# Reshaping a nanobody against a sigma-70 region 4 protein

The target was an RNA polymerase sigma-70 region 4 domain-containing protein from Methylophaga sp.

Target sequence: MTKIPSFIELKSILSTLTEKEARVIIARFGLKDRKAQTLELVGKSFGVTRERISQIEAKALPKLWTKALHLKAKPEDYLD

Starting nanobody, numbered sequentially: EVQLVESGGGLVQAGGSLRLSCVASGITYVQIMMAWYRQPPGNERDWVATILLSLTRYADSVKGRFTVSRDNAKNTLYLQMNSLEPEDTATYYCWDFDHKIWGQGTLVTVSS

Predicted starting complex, target first:
């Protein structure tokens, strides 16, 4: 069985984002299908300009960074 | 089972460049947050760089010289090391924050 999921951790990290921001991030970086998409392609899919996607991403990424730091396990605790 | 395997280390003269790779196997989902650490001989493991999606942060000692990047299609994290100095000599490890595991390490030796 695959590990119980990065979906749980992904959902928790994404929880600081609006639904639209999360959808944009998932599509831009291919978090579910490993196929990152360009700003232009994502904009077309969402019916907005590439500039709007860029703005959404620029607002979302710092939120993810901050949340990930709060969830982050200290690597030194996992040394053998 | 998730495993990380580093490669690309070796002996290089000061001022030279190397690119390290960290290939993940056994993963189901795209890794969100990864890091590079290094352990100089006889010393503790020190942070080098972190990448979260497209955001990157670097230790002051490597800023401007090292670049972390990723190729999600290949499940690979890279560390491009330029302008290498003898003080960069260390075993380099990748760390996966999502799965909480270390790679086995790859040795980089920078000669003066």
């Amino acid at each position: 069985m695959t590990k119980i999921p990065s979906f749980i951790e992904l959902k928790s990290i994404l929880s600081t984002l609006t639904e639209k921001e999360a959808r944009v991030i998932i599509a831009r970086f291919g978090l579910k299908d490993r196929k990152a998409q360009t700003l232009e392609l994502v904009g077309k899919s969402f019916g907005v300009t590439r500039e709007r996607i860029s703005q959404i991403e620029a607002k979302a990424l710092p939120k993810l960074w901050t949340k990930a730091l709060h969830l982050k396990a200290k690597p030194e605790d996992y040394l053998d | 089972e998730v495993q990380l395997v580093e490669s690309g280390g070796g002996l290089v003269q000061a001022g030279g460049s190397l690119r390290l790779s960290c290939v993940a196997s056994g993963i189901t989902y795209v890794q969100i947050m990864m890091a590079w650490y290094r352990q100089p001989p006889g010393n503790e493991r020190d942070w080098v760089a972190t990448i979260l999606l497209s955001l990157t942060r670097y230790a002051d000692s490597v800023k401007g010289r090292f670049t972390v990047s990723r190729d999600n299609a290949k499940n690979t994290l890279y560390l491009q090391m330029n302008s290498l100095e003898p003080e960069d000599t260390a075993t380099y490890y990748c760390w996966d924050f999502d799965h909480k595991i270390w790679g086995q390490g790859t040795l980089v030796t920078v000669s003066s």

All structures and binding outcomes here were computed predictions, not experimental measurements.

## 1. Positions 29 and 99

Predicted binding improved after Y to D at position 29 and H to D at position 99. In the binder's CDR1 loop, Y29 had rested against target P5, S6 and F7, whereas D29 made a backbone hydrogen bond to target R34. D99 had no lasting contact, and either substitution could have helped. This mutant became the template, the base for further substitutions.

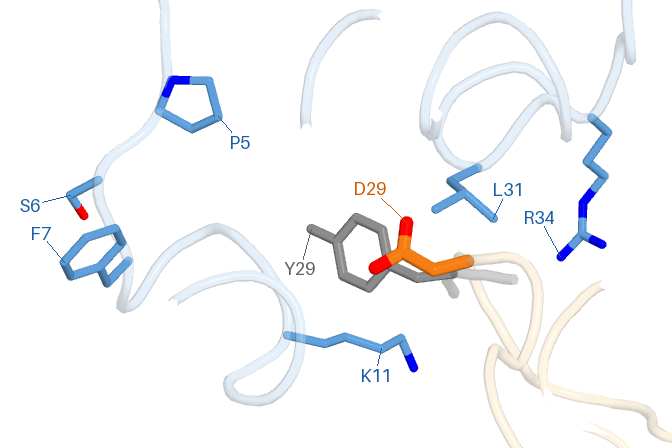
Y to D at position 29, with the old side chain gray, the new one orange, and target residues including F7 and R34 blue. Dashes in these pictures mark polar contacts in a single prediction; the description keeps to bonds found in a majority of the models.

## 2. Positions 56 and 99

With T to V at position 56 and D to Y at position 99, modelled affinity rose. Position 56 stayed off the interface, but Y99 reached target K3, and binder S54 gained a hydrogen bond to target E57. Both substitutions joined the template.

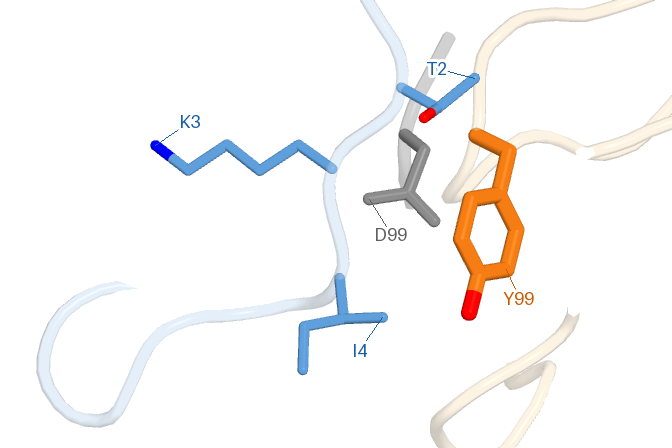
D to Y at position 99, near target T2, K3 and I4.

## 3. Positions 29 and 53

Adding D to S at position 29 and L to K at position 53 was expected to make binding far weaker. Binder L53 had nestled against target F29 and L61, where a charged lysine would plausibly be costly. The mutant could not be placed reliably, so that remained an inference, and it was dropped.

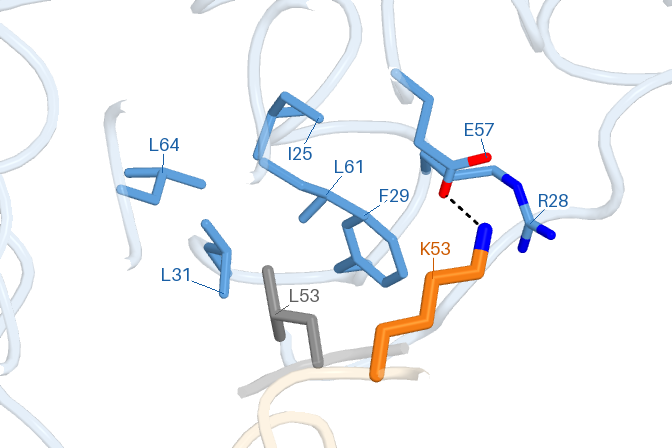
L to K at position 53, near target F29, L61 and L64.

## 4. Positions 50 and 52

Computed binding was greatly reduced after T to I at position 50 and L to V at position 52. Both original residues had leaned on target W65. In a shifted pose, I50 only grazed it and the shorter V52 kept just target L64. Poorer coverage of the tryptophan probably mattered. The template stood.

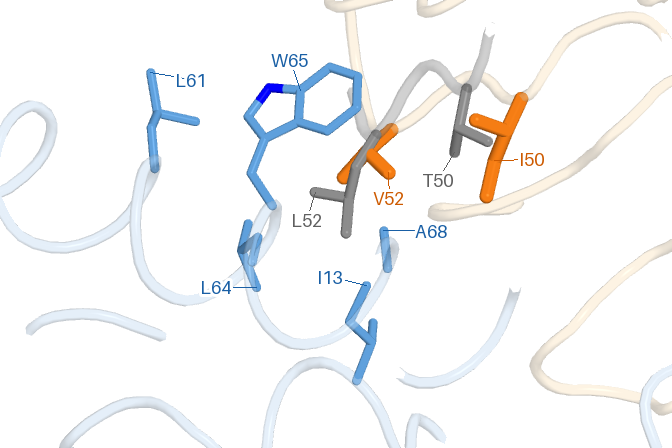
T to I at position 50 and L to V at position 52, near target L64 and W65.

## 5. Positions 54 and 95

For the mutant with S to Y at position 54 and W to I at position 95, predicted affinity fell sharply. Y54 still met target F29 but lost serine's hydrogen bond to target E57. W95 had spanned target P75 and Y78, while the smaller I95 reached only P75. The binder also moved, and neither substitution was kept.

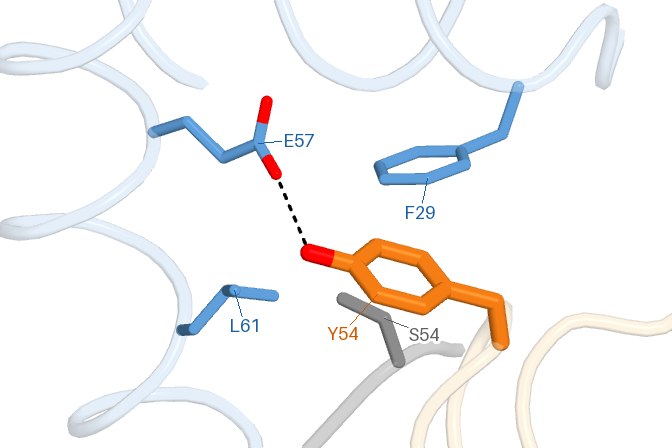
S to Y at position 54, near target F29, E57 and L61.

## 6. Positions 28 and 99

Adding T to V at position 28 and Y to S at position 99 made little difference to predicted binding. V28 turned a glancing contact with target R34 into a backbone hydrogen bond, while S99 let go of target K3. These effects may have been small or may have cancelled. The template was unchanged.

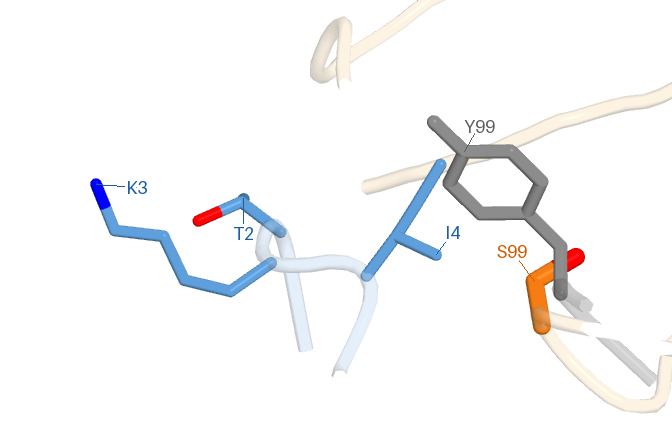
Y to S at position 99, near target T2, K3 and I4.

## 7. Positions 29 and 57

Modelled binding was much reduced after D to E at position 29 and R to M at position 57. E29 settled against target F7, and M57 lay on target W65 as arginine had. Methionine cannot offer an aromatic ring a positive charge, but the contacts themselves did not explain the loss. Both were discarded.

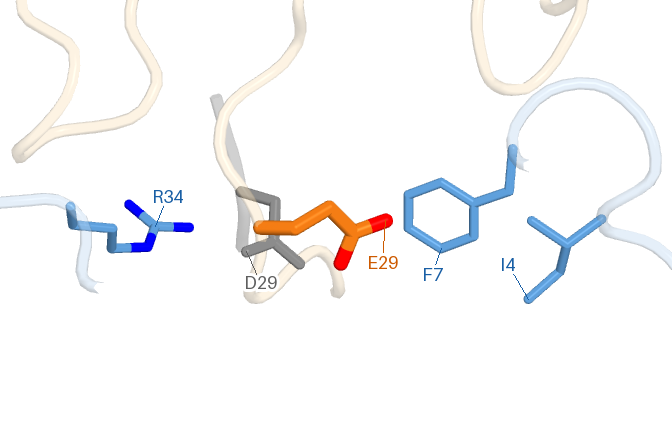
D to E at position 29, near target I4, F7 and R34.

## 8. Positions 29 and 52

With D to Y at position 29 and L to W at position 52, computed affinity fell. The restored Y29 found no steady partner. W52 retained target L64 and W65 and added A68, so wider contact did not guarantee a better fit. The template stayed.

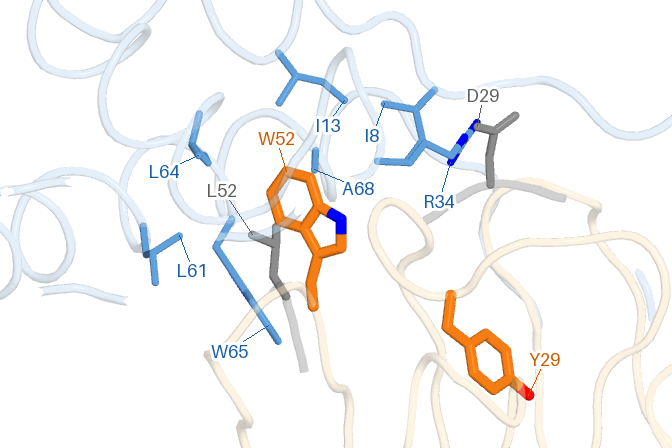
D to Y at position 29 and L to W at position 52, with target R34, L64, W65 and A68.

## 9. Positions 28 and 55

Adding T to Y at position 28 and L to Y at position 55 was predicted to weaken binding greatly. L55 had bridged target L61 and W65. In a shifted pose, Y55 left W65 and hydrogen-bonded to target E57, which binder S54 released. Y28 made a backbone hydrogen bond to target R34, but the new polar contacts apparently could not compensate. The mutant was dropped.

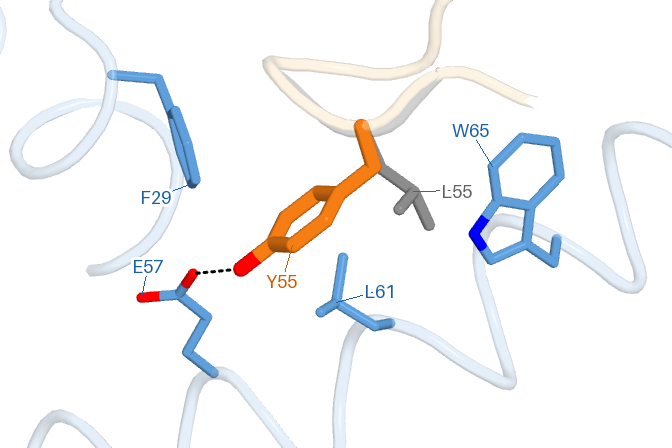
L to Y at position 55 near target E57, L61 and W65, with the old binder laid onto the new pose.

## 10. Positions 51 and 52

Predicted binding dropped steeply after I to Q at position 51 and L to H at position 52. I51 had only brushed target W65, whereas L52 had sat against both L64 and W65. Polar replacements may have suited this greasy patch poorly, though no trustworthy pose emerged to show it. Neither was kept.

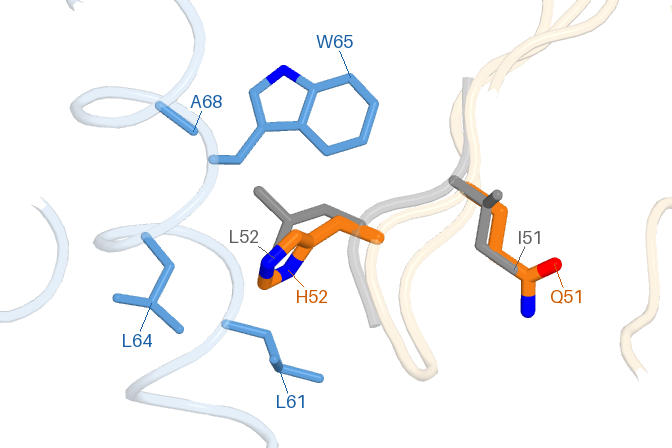
I to Q at position 51 and L to H at position 52, laid onto the earlier pose near target L64 and W65.

## 11. Positions 29 and 54

For D to L at position 29 with S to F at position 54, modelled affinity fell far below the template's. L29 touched target F7. F54 met target F29, E57 and L61, but its ring could not replace serine's hydrogen bond. Binder L53 also lost target L61, perhaps through crowding. The template stood.

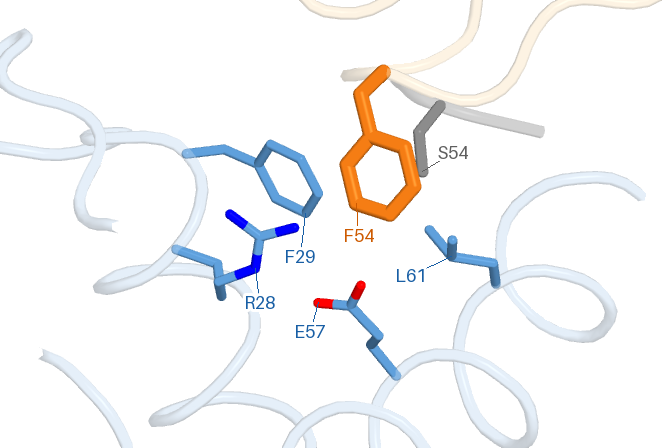
S to F at position 54, near target F29, E57 and L61.

## 12. Positions 52 and 101

Adding L to I at position 52 and I to V at position 101 was expected to weaken binding. I52 kept target L64 and W65, and position 101 remained out of contact, yet binder S54 lost its bond to target E57. Isoleucine's different branching may have nudged the CDR2 loop. Both were set aside.

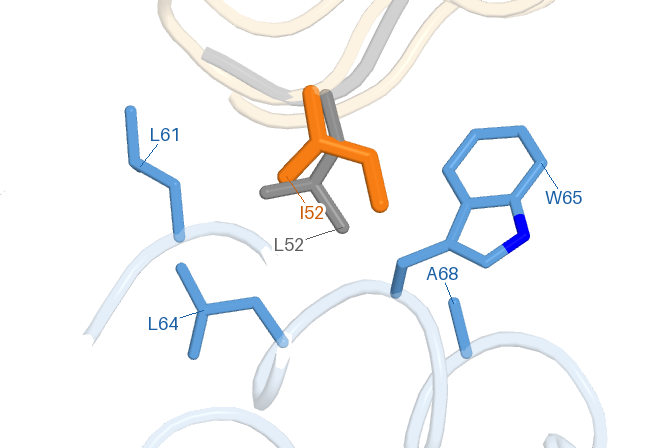
L to I at position 52, near target L64 and W65.

## 13. Positions 34 and 100

Computed binding improved greatly after M to Q at position 34 and K to V at position 100. V100 touched target A73 and Y78 just as lysine had, and binder W102 gained a hydrogen bond to the Y78 backbone. A compact, uncharged side chain may have suited that nonpolar spot better. Position 34 made no steady contact, but an indirect contribution remained possible. This mutant became the template.

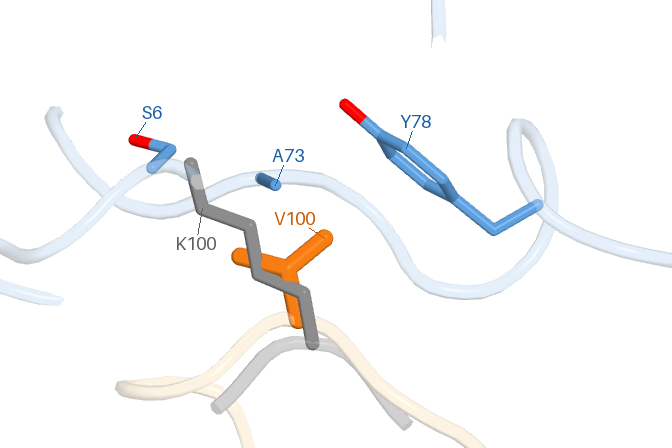
K to V at position 100, near target A73 and Y78.

## 14. Positions 53 and 55

With L to I at position 53 and L to M at position 55, predicted affinity fell sharply. I53 kept target F29 and L61, while M55 held target L61 and W65 but lost P62. Binder S54's bond to target E57 and binder D98's salt bridge to target K72 also vanished, suggesting that shape mattered beyond hydrophobicity. Neither substitution was kept.

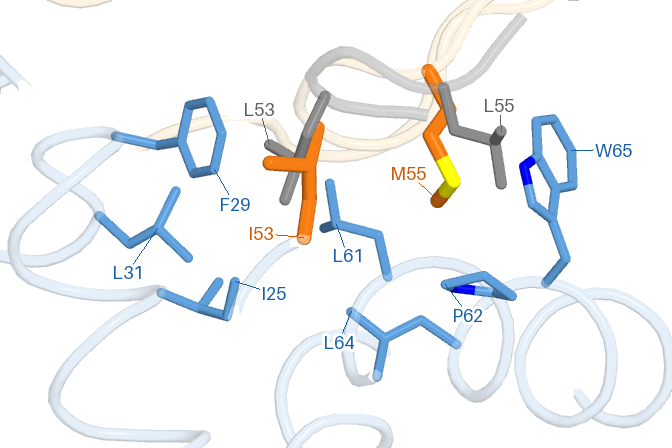
L to I at position 53 and L to M at position 55, near target F29, L61, P62 and W65.

## 15. Positions 97 and 99

Adding F to P at position 97 and Y to V at position 99 made modelled binding much weaker. F97 had covered target K72 and P75, but P97 met target I8 instead. Position 99 had no steady contact in either design. Binder D98 lost its salt bridge and V100 lost target A73, so proline may have distorted CDR3. The template stayed.

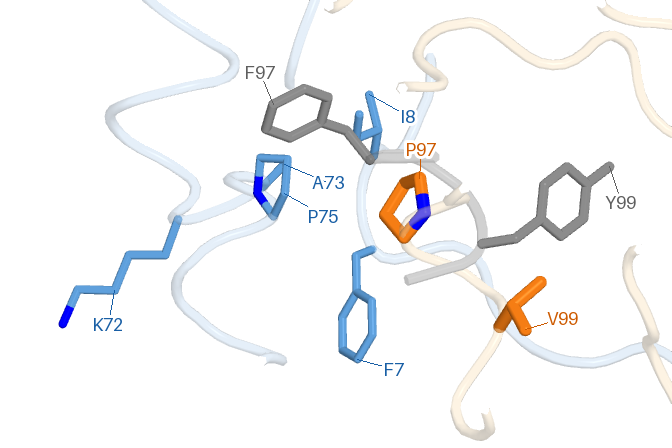
F to P at position 97 and Y to V at position 99, near target I8, K72 and P75.

## 16. Positions 33 and 97

Predicted binding was greatly reduced after M to W at position 33 and F to Y at position 97. Flexible M33 had touched target A68, L69 and K72, and the bulkier W33 missed L69. Y97 kept phenylalanine's partners, but binder D98's salt bridge broke, possibly from crowding around target K72. The mutant was discarded.

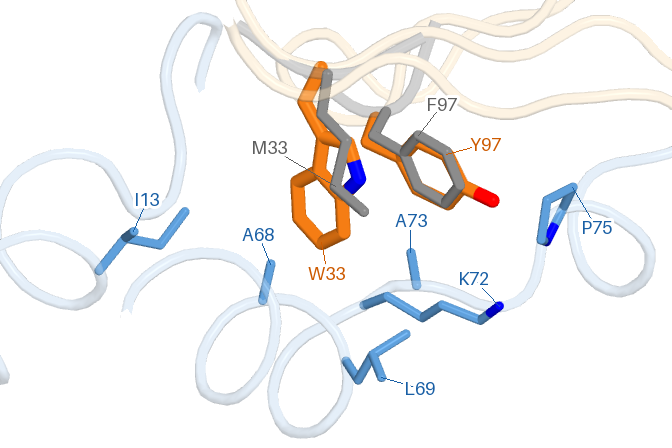
M to W at position 33 and F to Y at position 97, near target A68, L69, K72 and P75.

## 17. Positions 29 and 50

For D to R at position 29 with T to Y at position 50, computed affinity fell. R29 hydrogen-bonded to target S6, and Y50 stayed on target W65. However, binder M33 lost target L69 and binder D98 lost target K72, which may have outweighed the new bond. Neither substitution was kept.

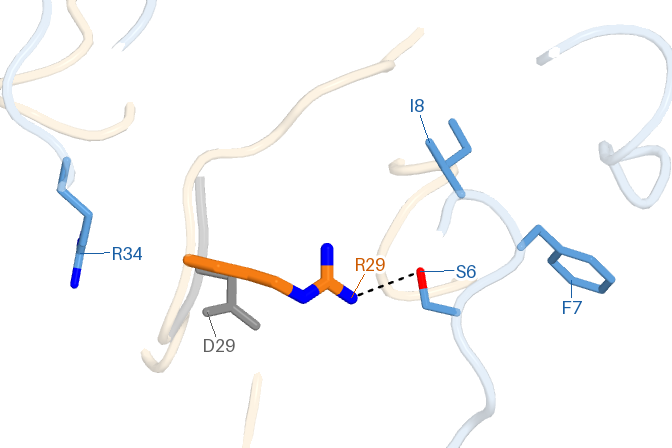
D to R at position 29, near target S6, F7 and R34.

## The resulting design

Mutant 13 was the best overall, with far better predicted binding than the start. It carried Y to D at position 29, M to Q at position 34, T to V at position 56, H to Y at position 99 and K to V at position 100.

Final sequence: EVQLVESGGGLVQAGGSLRLSCVASGITDVQIMQAWYRQPPGNERDWVATILLSLVRYADSVKGRFTVSRDNAKNTLYLQMNSLEPEDTATYYCWDFDYVIWGQGTLVTVSS

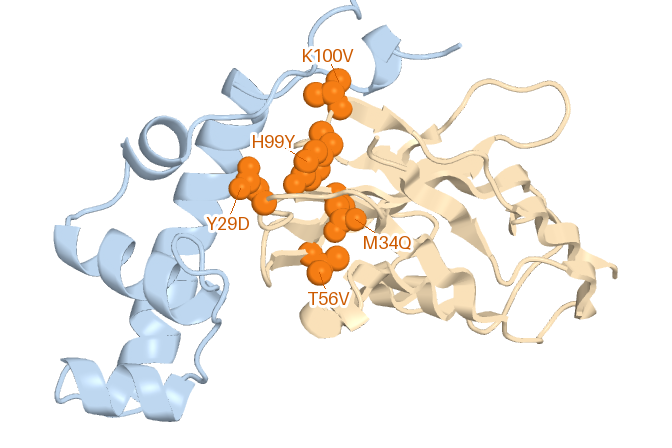
The final complex, with the target pale blue, the binder pale orange and side chains that differ from the start as orange spheres.

## What this target wants

Substitutions came in pairs, so preferences at single positions are inferences. In CDR2, the predictions favored leucines at 52, 53 and 55 against the hydrophobic surface of target F29, L61, P62, L64 and W65. Binder T50 and R57 also covered W65, and a small hydrogen-bonding serine at 54 suited target E57.

On the neighbouring surface, they favored flexible binder M33 against target A68, L69 and K72, and acidic binder D98 opposite K72. The binder's aromatic W95, F97 and W102 gathered around target P75, with compact, nonpolar V100 on target A73 and Y78.

The predictions argued against polar or reshaped replacements for the three leucines, aromatic rings at 54, extra bulk at 33 or 50, and removing the rings at 95 or 97. New contacts elsewhere did not make up for disturbing these two patches.